# Side-chain edits in a minibinder against *Aeromonas* lysozyme

The target is lysozyme from *Aeromonas*.

Target sequence: MSLTENIKSGEGTKEYQRHIGTFDNGMFLRYKDSLGYWTIGYGHLIKPNESYTRITEDKAEEFLMMDIEQAKRGAIAIHGPMFHKVSPRIQNLLIEMVFQLGEDTARTFRRFNAALAEGDYDQAARELVSSRWYKQTPNRVKGHIDTLINQR

Starting binder sequence: MQPSIEELKELSRELVEELAIAIATGRPPRSSGRLMSPRQVRFAADHLEGLVEAVAAGESDEDLDDIADDLELFIRALQ

Predicted structure:
């Protein structure tokens, strides 16, 4: 499953949003997340300088790609040259981590980050197993743990 | 000077309190000048609480100064 498909699955697919009423008549409608903050498309937080109430499918895809690029830049900032040396599956894991958690939170996973820097994928997986991230979103993180374990 | 476990627990409680205030007042959180979603801040608070609990239990050797710096960064992001 591609990076964009994984993120859409976690943030709400077009079909899911059609079912719950946040996608209607070809448009994504803004909605309040569970903490009361305005969101639109595939998990895009509506910024204070933005005034979107509804967007097209093309705009939702545009926001998603911009947010993924920001997450990728964050992953590169955390991991440096190592980011370019790991497999595409590991790169996607690191991007998804920043996308879901934010750059500063992902940076605080120091033992996980150090294990990756040493190429110790088994230790990196163990750090995710013990994390509150795994406890909070076990299905998402289980996929990442499996990716790390299978990177021999 | 390295903080004590009790100082880390106090910072962790403060972070949770600031998160609750930010949610109640609708204040957009920022970390390192970047806009963070409230979901991202909630994950951060839960993650940092977990780090404090692990070192308090002797289950982790994380640097206590690093944990304190992280807690303070996110508290400021919510204020």
């Amino acid at each position: 499953m591609s990076l964009t498909e994984n993120i859409k699955s976690g943030e709400g697919t077009k079909e899911y949003q059609r079912h719950i009423g946040t996608f209607d008549n070809g448009m994504f409608l803004r909605y309040k997340d569970s903490l009361g903050y305005w969101t639109i498309g595939y998990g895009h937080l509506i910024k204070p300088n933005e005034s979107y109430t509804r967007i097209t499918e093309d705009k939702a895809e545009e926001f998603l790609m911009m947010d993924i690029e920001q997450a990728k830049r964050g992953a590169i900032a955390i991991h440096g040259p190592m980011f370019h040396k790991v497999s595409p599956r590991i790169q996607n894991l690191l991007i998804e981590m920043v996308f879901q958690l934010g750059e500063d939170t992902a940076r605080t996973f120091r033992r996980f980050n150090a294990a990756l820097a040493e190429g110790d994928y088994d230790q990196a997986a163990r750090e995710l197993v013990s994390s509150r991230w795994y406890k909070q979103t076990p299905n998402r993180v289980k996929g990442h743990i499996d990716t790390l374990i299978n990177q021999r | 000077m390295q903080p004590s476990i009790e100082e880390l627990k106090e910072l962790s409680r403060e972070l949770v309190e600031e998160l609750a205030i930010a949610i109640a007042t609708g204040r957009p959180p920022r970390s390192s000048g970047r806009l963070m979603s409230p979901r991202q801040v909630r994950f951060a608070a839960d993650h940092l609480e977990g780090l404090v609990e692990a070192v308090a239990a002797g289950e982790s050797d994380e640097d206590l100064d690093d944990i304190a710096d992280d807690l303070e960064l996110f508290i400021r992001a919510l204020q």

All structures, and every verdict on whether an edit strengthens, weakens or maintains binding, are computed rather than measured.

## Asp70Tyr

The first candidate carries Asp70Tyr and is predicted to bind more weakly than the starting design, which serves as the reference until a candidate improves on it. In the binder's third helix, Asp70 rests against target Thr108 and forms a salt bridge with target Arg110. Tyrosine keeps the Thr108 contact but has no charge to offer the arginine, a likely reason for the decline.

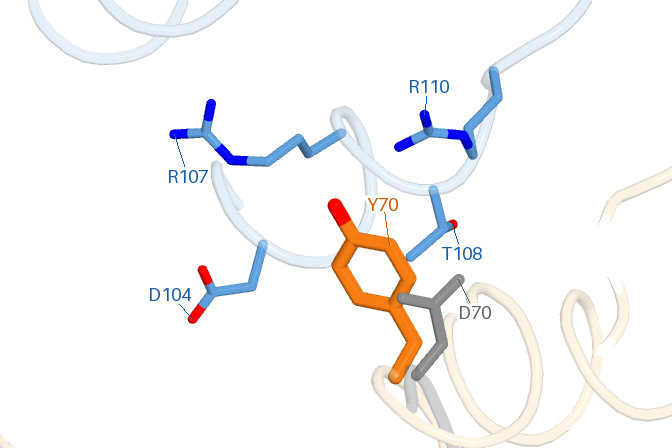
Asp70Tyr beside target Asp104, Arg107, Thr108 and Arg110, with the old side chain in gray, the new one in orange and target residues in blue. These views use one predicted model apiece and draw its polar contacts as dashes; only those that persist from model to model count as bonds in the text.

## Ser31Asp

Ser31Asp is strongly disfavored by the calculation. In the reference, this loop serine lies against target Asp104 and hydrogen-bonds to it. Aspartate would put one negative charge beside another, so repulsion is a plausible cause, although the candidate cannot be placed on the target reliably enough to check this.

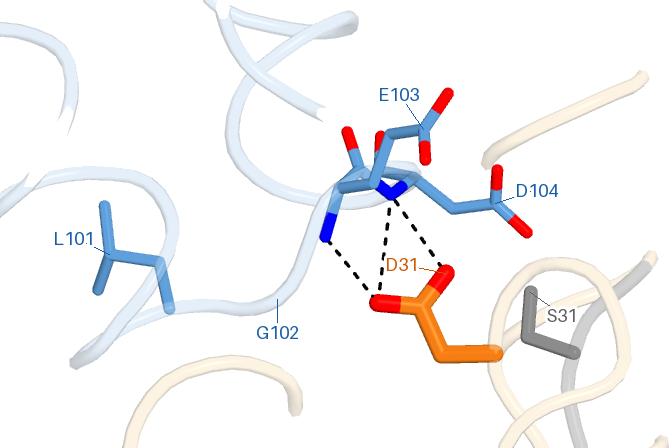
Ser31Asp with target Leu101, Gly102, Glu103 and Asp104.

## Arg34Tyr

With Arg34Tyr, predicted binding is much weaker. Binder Arg34 sits in a loop and only grazes target Gln70 and Glu103, and the tyrosine candidate yields no dependable model of the complex. Losing a positive charge near an acidic stretch of the target may matter, but such faint contacts do not explain so large an effect.

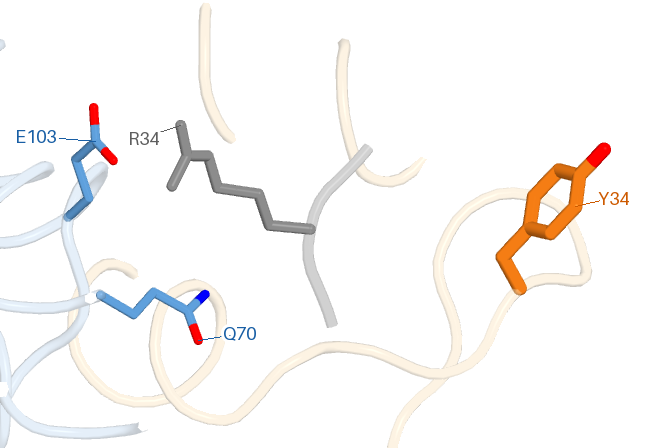
Arg34Tyr laid onto the pose of the reference, near target Gln70 and Glu103.

## Arg39Lys

Arg39Lys is expected to hurt binding greatly. From the binder's second helix, Arg39 forms a salt bridge with target Glu11, whereas lysine merely brushes target Asp33 and Gln100. The charge is conserved, so the shorter side chain may simply fail to reach its partner in this arrangement. Binder Asp46 also loses its salt bridge to target Arg132, and binder Arg27 its backbone hydrogen bond to target Tyr37.

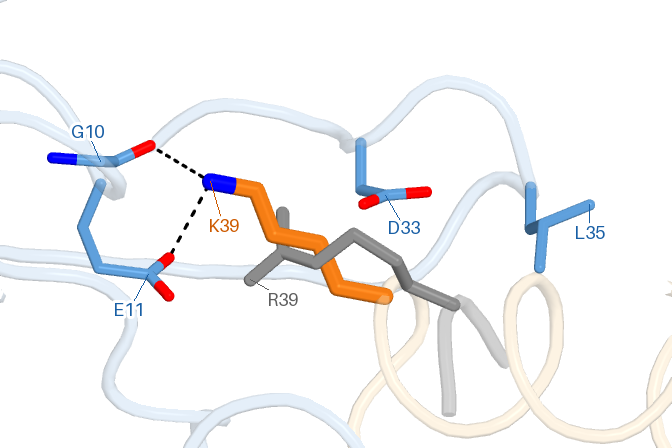
Arg39Lys among target Gly10, Glu11, Asp33 and Leu35.

## Phe43Met

The calculation heavily disfavors Phe43Met. The phenylalanine, in the binder's second helix, presses against target Leu101 and Gln136. Methionine is also hydrophobic, but it is flexible and lacks the flat ring that may suit this surface. That remains an inference, since the candidate's position on the target is uncertain.

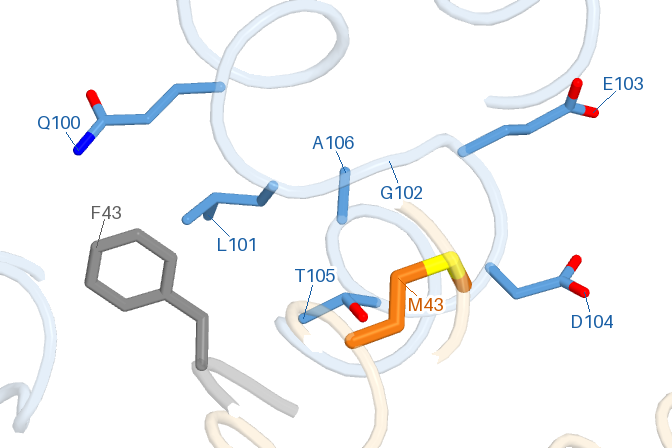
Phe43Met laid onto the pose of the reference, with the target segment from Gln100 to Ala106.

## Leu51Asp

Leu51Asp is predicted to strengthen binding, and this candidate becomes the reference. Position 51 lies in the binder's second helix, where leucine and aspartate alike make only marginal contact with target Thr108.

The differences appear elsewhere. Binder Met36 settles against target Asp104, binder Gln40 gains a backbone hydrogen bond to target Thr105, and the hydrogen bond from binder His47 shifts to the backbone of target Thr108. Binder Asp46, meanwhile, parts from target Arg132. The benefit may therefore come from a small resettling of the interface, as the aspartate's own contacts do not account for it.

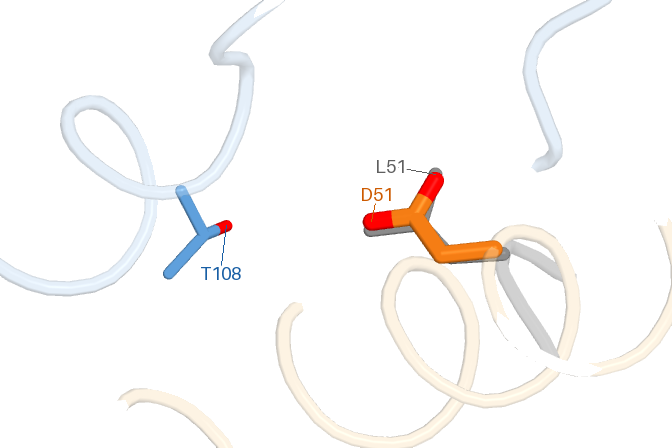
Leu51Asp next to target Thr108.

## Gly26Ala

Gly26Ala leaves predicted binding about the same and is not kept. With either residue, this binder loop position just skims target Tyr37. The added methyl group appears to be accommodated without finding a useful surface to cover.

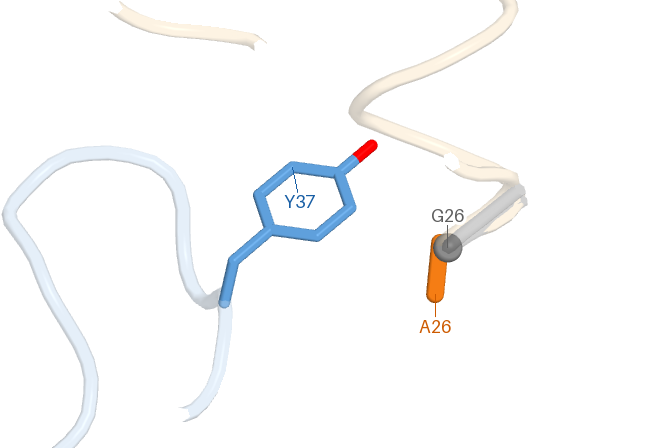
Gly26Ala next to target Tyr37.

## Arg30Gly

The calculation is essentially indifferent to Arg30Gly, so the reference stands. Neither residue at this loop position holds a lasting contact with the target, which probably explains why the whole side chain can go. Nearby, binder Ser37 gains contact with target Leu45 while binder Leu35 loses contact with target Lys47.

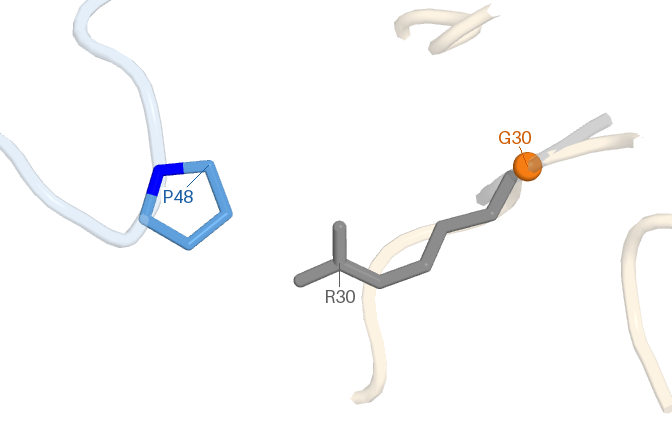
Arg30Gly with target Pro48.

## His47Tyr

Predicted binding is far weaker with His47Tyr. The histidine, in the binder's second helix, lies against target Thr108 and Phe109 and hydrogen-bonds to the Thr108 backbone. Tyrosine is longer and carries its polar group farther out, so it may be unable to reproduce that bond. No trustworthy placement emerges to show what it does instead.

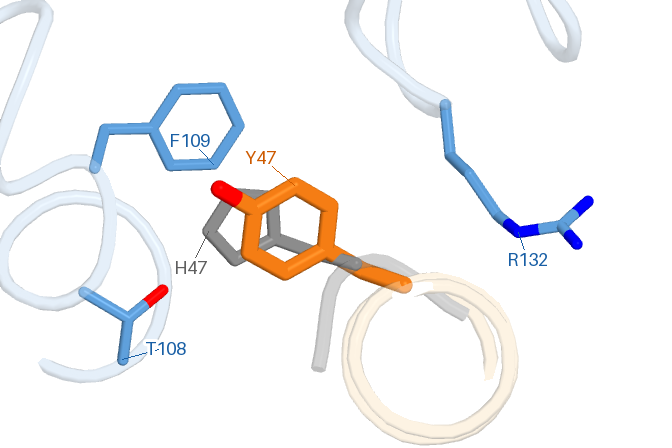
His47Tyr with target Thr108, Phe109 and Arg132.

## Arg27Leu

Arg27Leu is expected neither to help nor to hurt, and is set aside. In the current reference, this loop arginine has only a glancing contact with target Tyr37, and leucine makes no consistent contact at all. Binder Gln40 loses its hydrogen bond to the backbone of target Phe99, with no evident net cost.

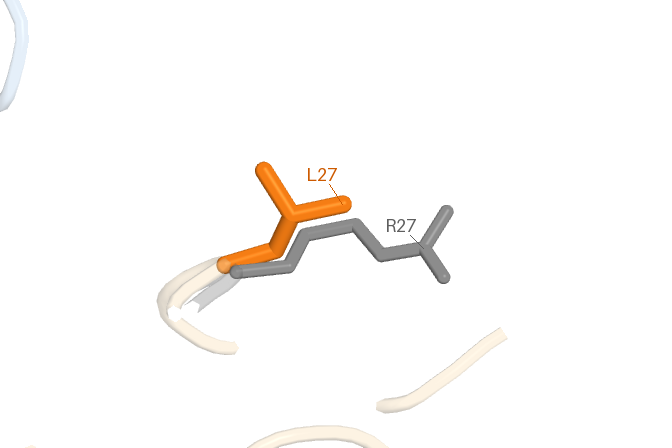
Arg27Leu, with no target residue close enough to be drawn.

## Gln40His

Gln40His is favored by the calculation and joins Leu51Asp in the reference. In the binder's second helix, histidine reproduces what glutamine does: it hydrogen-bonds to the backbone of target Phe99, fits against target Leu101 and Gly102, and retains the backbone hydrogen bond to target Thr105. Elsewhere, binder Arg34 loses a salt bridge to target Asp104. The contacts do not explain the gain, though a rigid ring might fill the same site with less loss of conformational freedom.

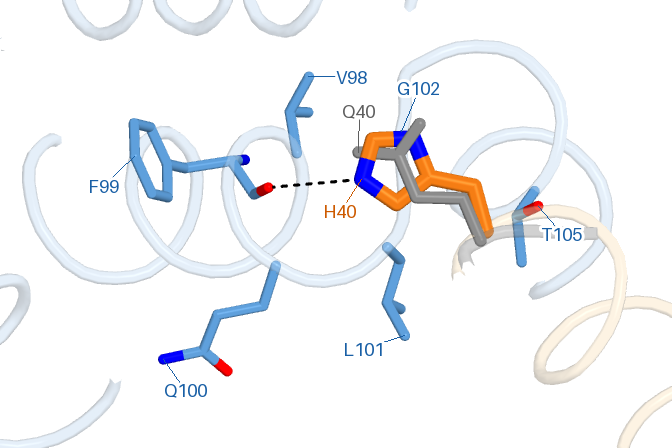
Gln40His with target Phe99, Leu101, Gly102, Thr105 and neighboring residues.

## Asp66Asn

Predicted binding holds roughly steady with Asp66Asn, which is not carried forward. Asparagine in the binder's third helix still lies against target Arg110 but gives up the aspartate's salt bridge to it. At the same time, target Arg111 exchanges its salt bridge with binder Asp61 for bridges with binder Asp51 and Glu62. These neighboring acids may compensate for the missing charge.

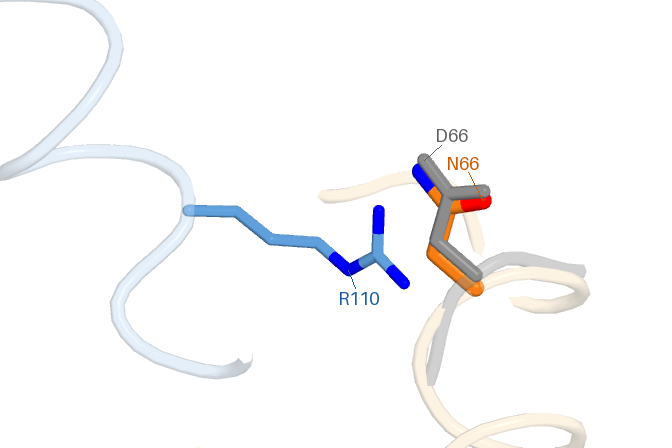
Asp66Asn beside target Arg110.

## Ser37Leu

Ser37Leu is expected to help, and the reference now carries Ser37Leu+Gln40His+Leu51Asp. The serine, in the loop just before the binder's second helix, scarcely reaches target Leu45. Leucine nestles against both target Leu45 and Lys47, and its larger nonpolar surface plausibly suits another leucine and the hydrocarbon portion of a lysine.

The surroundings adjust too, which may contribute. Binder Pro28 meets target Pro48, and binder Arg34 meets target Glu103 and Asp104. In exchange, binder Ala22 loses its backbone hydrogen bond to target Tyr37, binder Ile23 leaves target Leu35, and binder Leu35 leaves target Pro48.

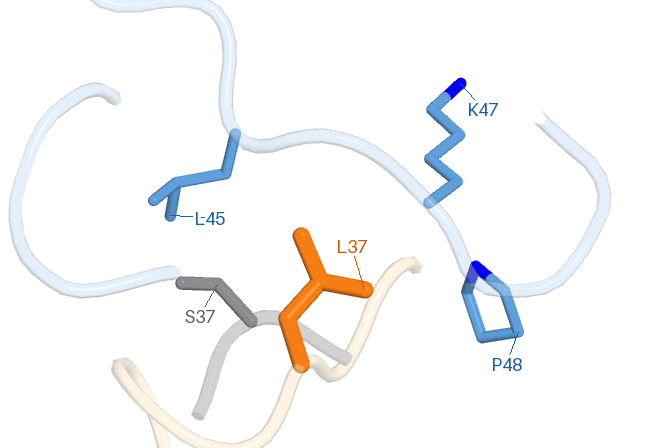
Ser37Leu with target Leu45, Lys47 and Pro48.

## His47Tyr on the updated reference

Applied to the updated reference, His47Tyr is predicted to weaken binding sharply. This time the model shows the tyrosine against target Thr108 and Phe109, but without the histidine's hydrogen bond to the Thr108 backbone. Binder Leu35 and Leu37 also lose contact with target Lys47, and restored contacts from binder Ala22 and Ile23 do not make up the difference. Both tyrosine candidates suggest that an aromatic ring is insufficient here without the right size and hydrogen-bond geometry.

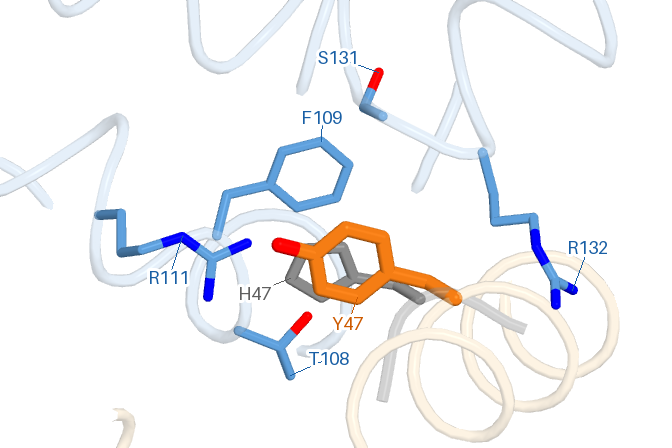
His47Tyr with target Thr108, Phe109, Arg111, Ser131 and Arg132.

## Asp70Asn

Asp70Asn is disfavored by the calculation. Asparagine preserves the approximate shape of aspartate and its contact with target Thr108, but the salt bridge to target Arg110 disappears, as does the contact between binder Leu73 and target Asp104. Since both a bulky and a similarly sized neutral residue fare worse, the negative charge is probably what matters at binder position 70.

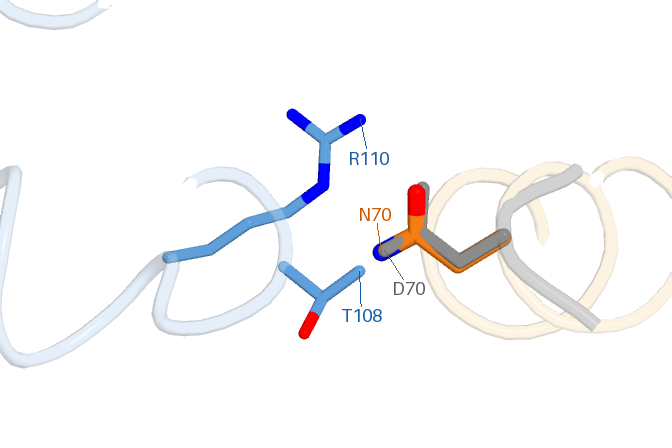
Asp70Asn beside target Thr108 and Arg110.

## Arg39Lys on the updated reference

In the updated reference, Arg39Lys makes little difference to predicted binding and is not adopted. Binder Arg39 now forms its salt bridge with target Asp33, lies against target Asp33, Tyr37 and Leu45, and hydrogen-bonds to the backbone of target Gln100. Lysine lacks that hydrogen bond but keeps the salt bridge and the contacts with Tyr37 and Leu45.

In the starting design, the same edit leaves lysine without a salt bridge. The contrast suggests that the substitution is tolerated when an acidic partner remains within reach.

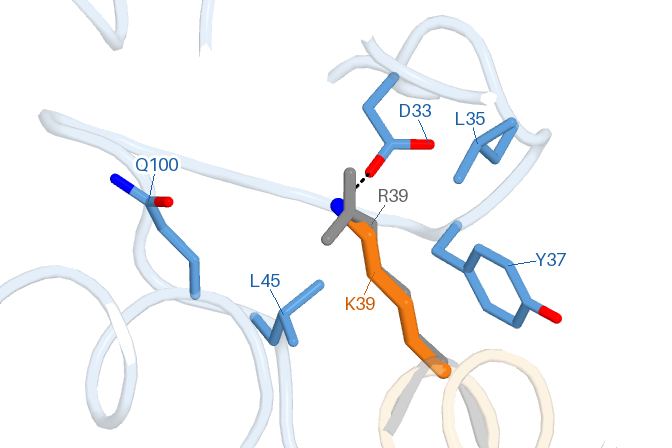
Arg39Lys among target Asp33, Leu35, Tyr37, Leu45 and Gln100.

## Met36Asp

Met36Asp is expected to hurt severely. The loop methionine leans on target Asp104, whereas aspartate abandons that contact and only brushes target Pro48. Binder Leu35 and Leu37 both lose target Lys47, and Leu35 also loses target Gln70, although binder Phe43 gains contact with target Gln100. A short acidic side chain may be repelled by Asp104, unsettling the loop's hydrophobic contacts.

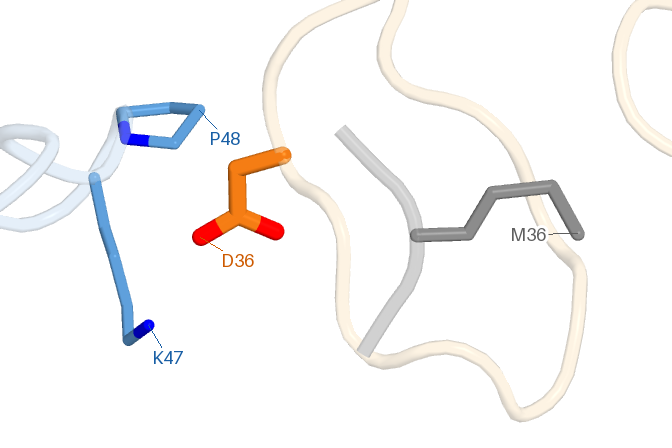
Met36Asp near target Lys47 and Pro48, with the reference binder laid onto the new pose.

## Ser60Thr

Ser60Thr is close to neutral in the calculation, leaving the reference unchanged. The serine, in the loop between the binder's second and third helices, hydrogen-bonds to target Arg111, while threonine simply rests against it. Either the new contact offsets the lost bond or that bond contributes little.

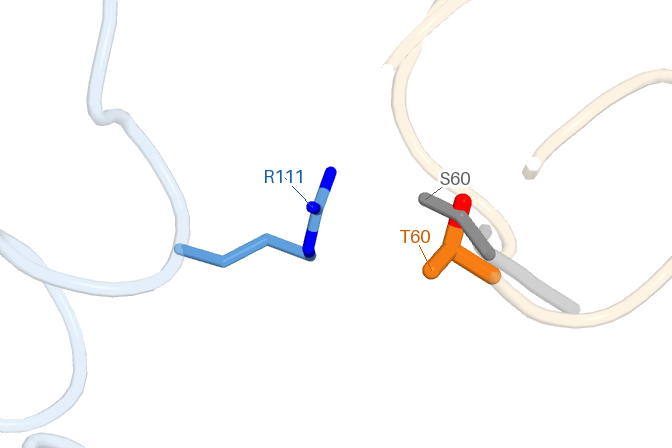
Ser60Thr beside target Arg111.

## Phe43Asn

With Phe43Asn, predicted binding is much weaker. The binder's phenylalanine now contacts target Leu35, Leu101, Trp133 and Gln136, of which the small, polar asparagine retains only Leu101. Binder Pro28, Arg34 and Leu37 also lose contacts, while binder Arg27 regains a backbone hydrogen bond to target Tyr37. Together with the methionine result, this suggests that the site needs a broad aromatic ring and that hydrophobicity alone is insufficient.

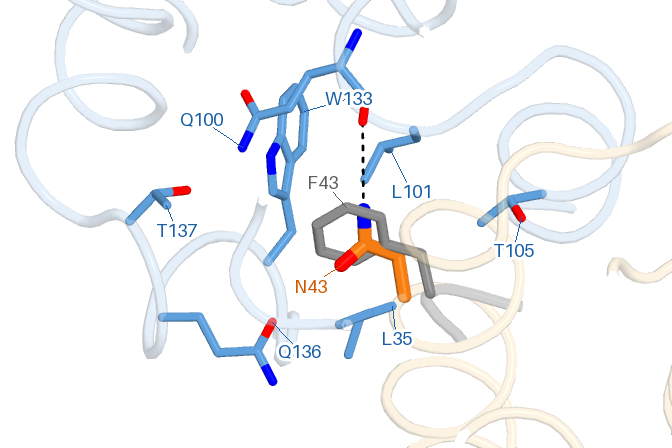
Phe43Asn with target Leu35, Leu101, Trp133, Gln136 and neighboring residues.

## Ser37Leu+Gln40His+Leu51Asp

The best design overall carries Ser37Leu+Gln40His+Leu51Asp. Its predicted binding is far stronger than that of the starting design, and its interface is modelled with confidence.

Final binder sequence: MQPSIEELKELSRELVEELAIAIATGRPPRSSGRLMLPRHVRFAADHLEGDVEAVAAGESDEDLDDIADDLELFIRALQ

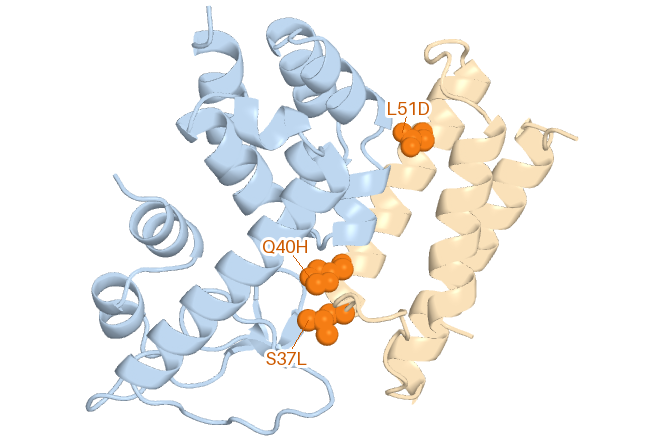
The whole final complex, with the target in pale blue, the binder in pale orange and side chains that differ from the start as orange spheres.

## What the predictions favor against this target

The predictions favor an interface centered on the binder's second helix. Position 43 is best served by phenylalanine, whose ring lies among target Leu35, Leu101 and Trp133. Histidine is preferred to glutamine at position 40, against target Leu101 and Gly102, and to tyrosine at position 47, where it bonds to the backbone of target Thr108. Position 39 appears to need a positive side chain that reaches a target acid, which arginine does in both settings examined.

In the preceding loop, the calculation favors nonpolar side chains: binder Leu37 against target Leu45 and Lys47, with Met36 alongside it. Opposite the target's arginines it favors acids, most clearly binder Asp70 against target Arg110. Binder Asp51 is also preferred and pairs with target Arg111 in the final model, although that bridge is absent when the edit is first made. Binder positions 26, 27, 30, 60 and 66 tolerate the substitutions tried, without predicted gain.

The predictions argue against aspartate at binder positions 31 and 36, both near target Asp104, and against tyrosine at positions 34 and 47. They likewise disfavor neutralizing position 70 or removing the aromatic ring at position 43.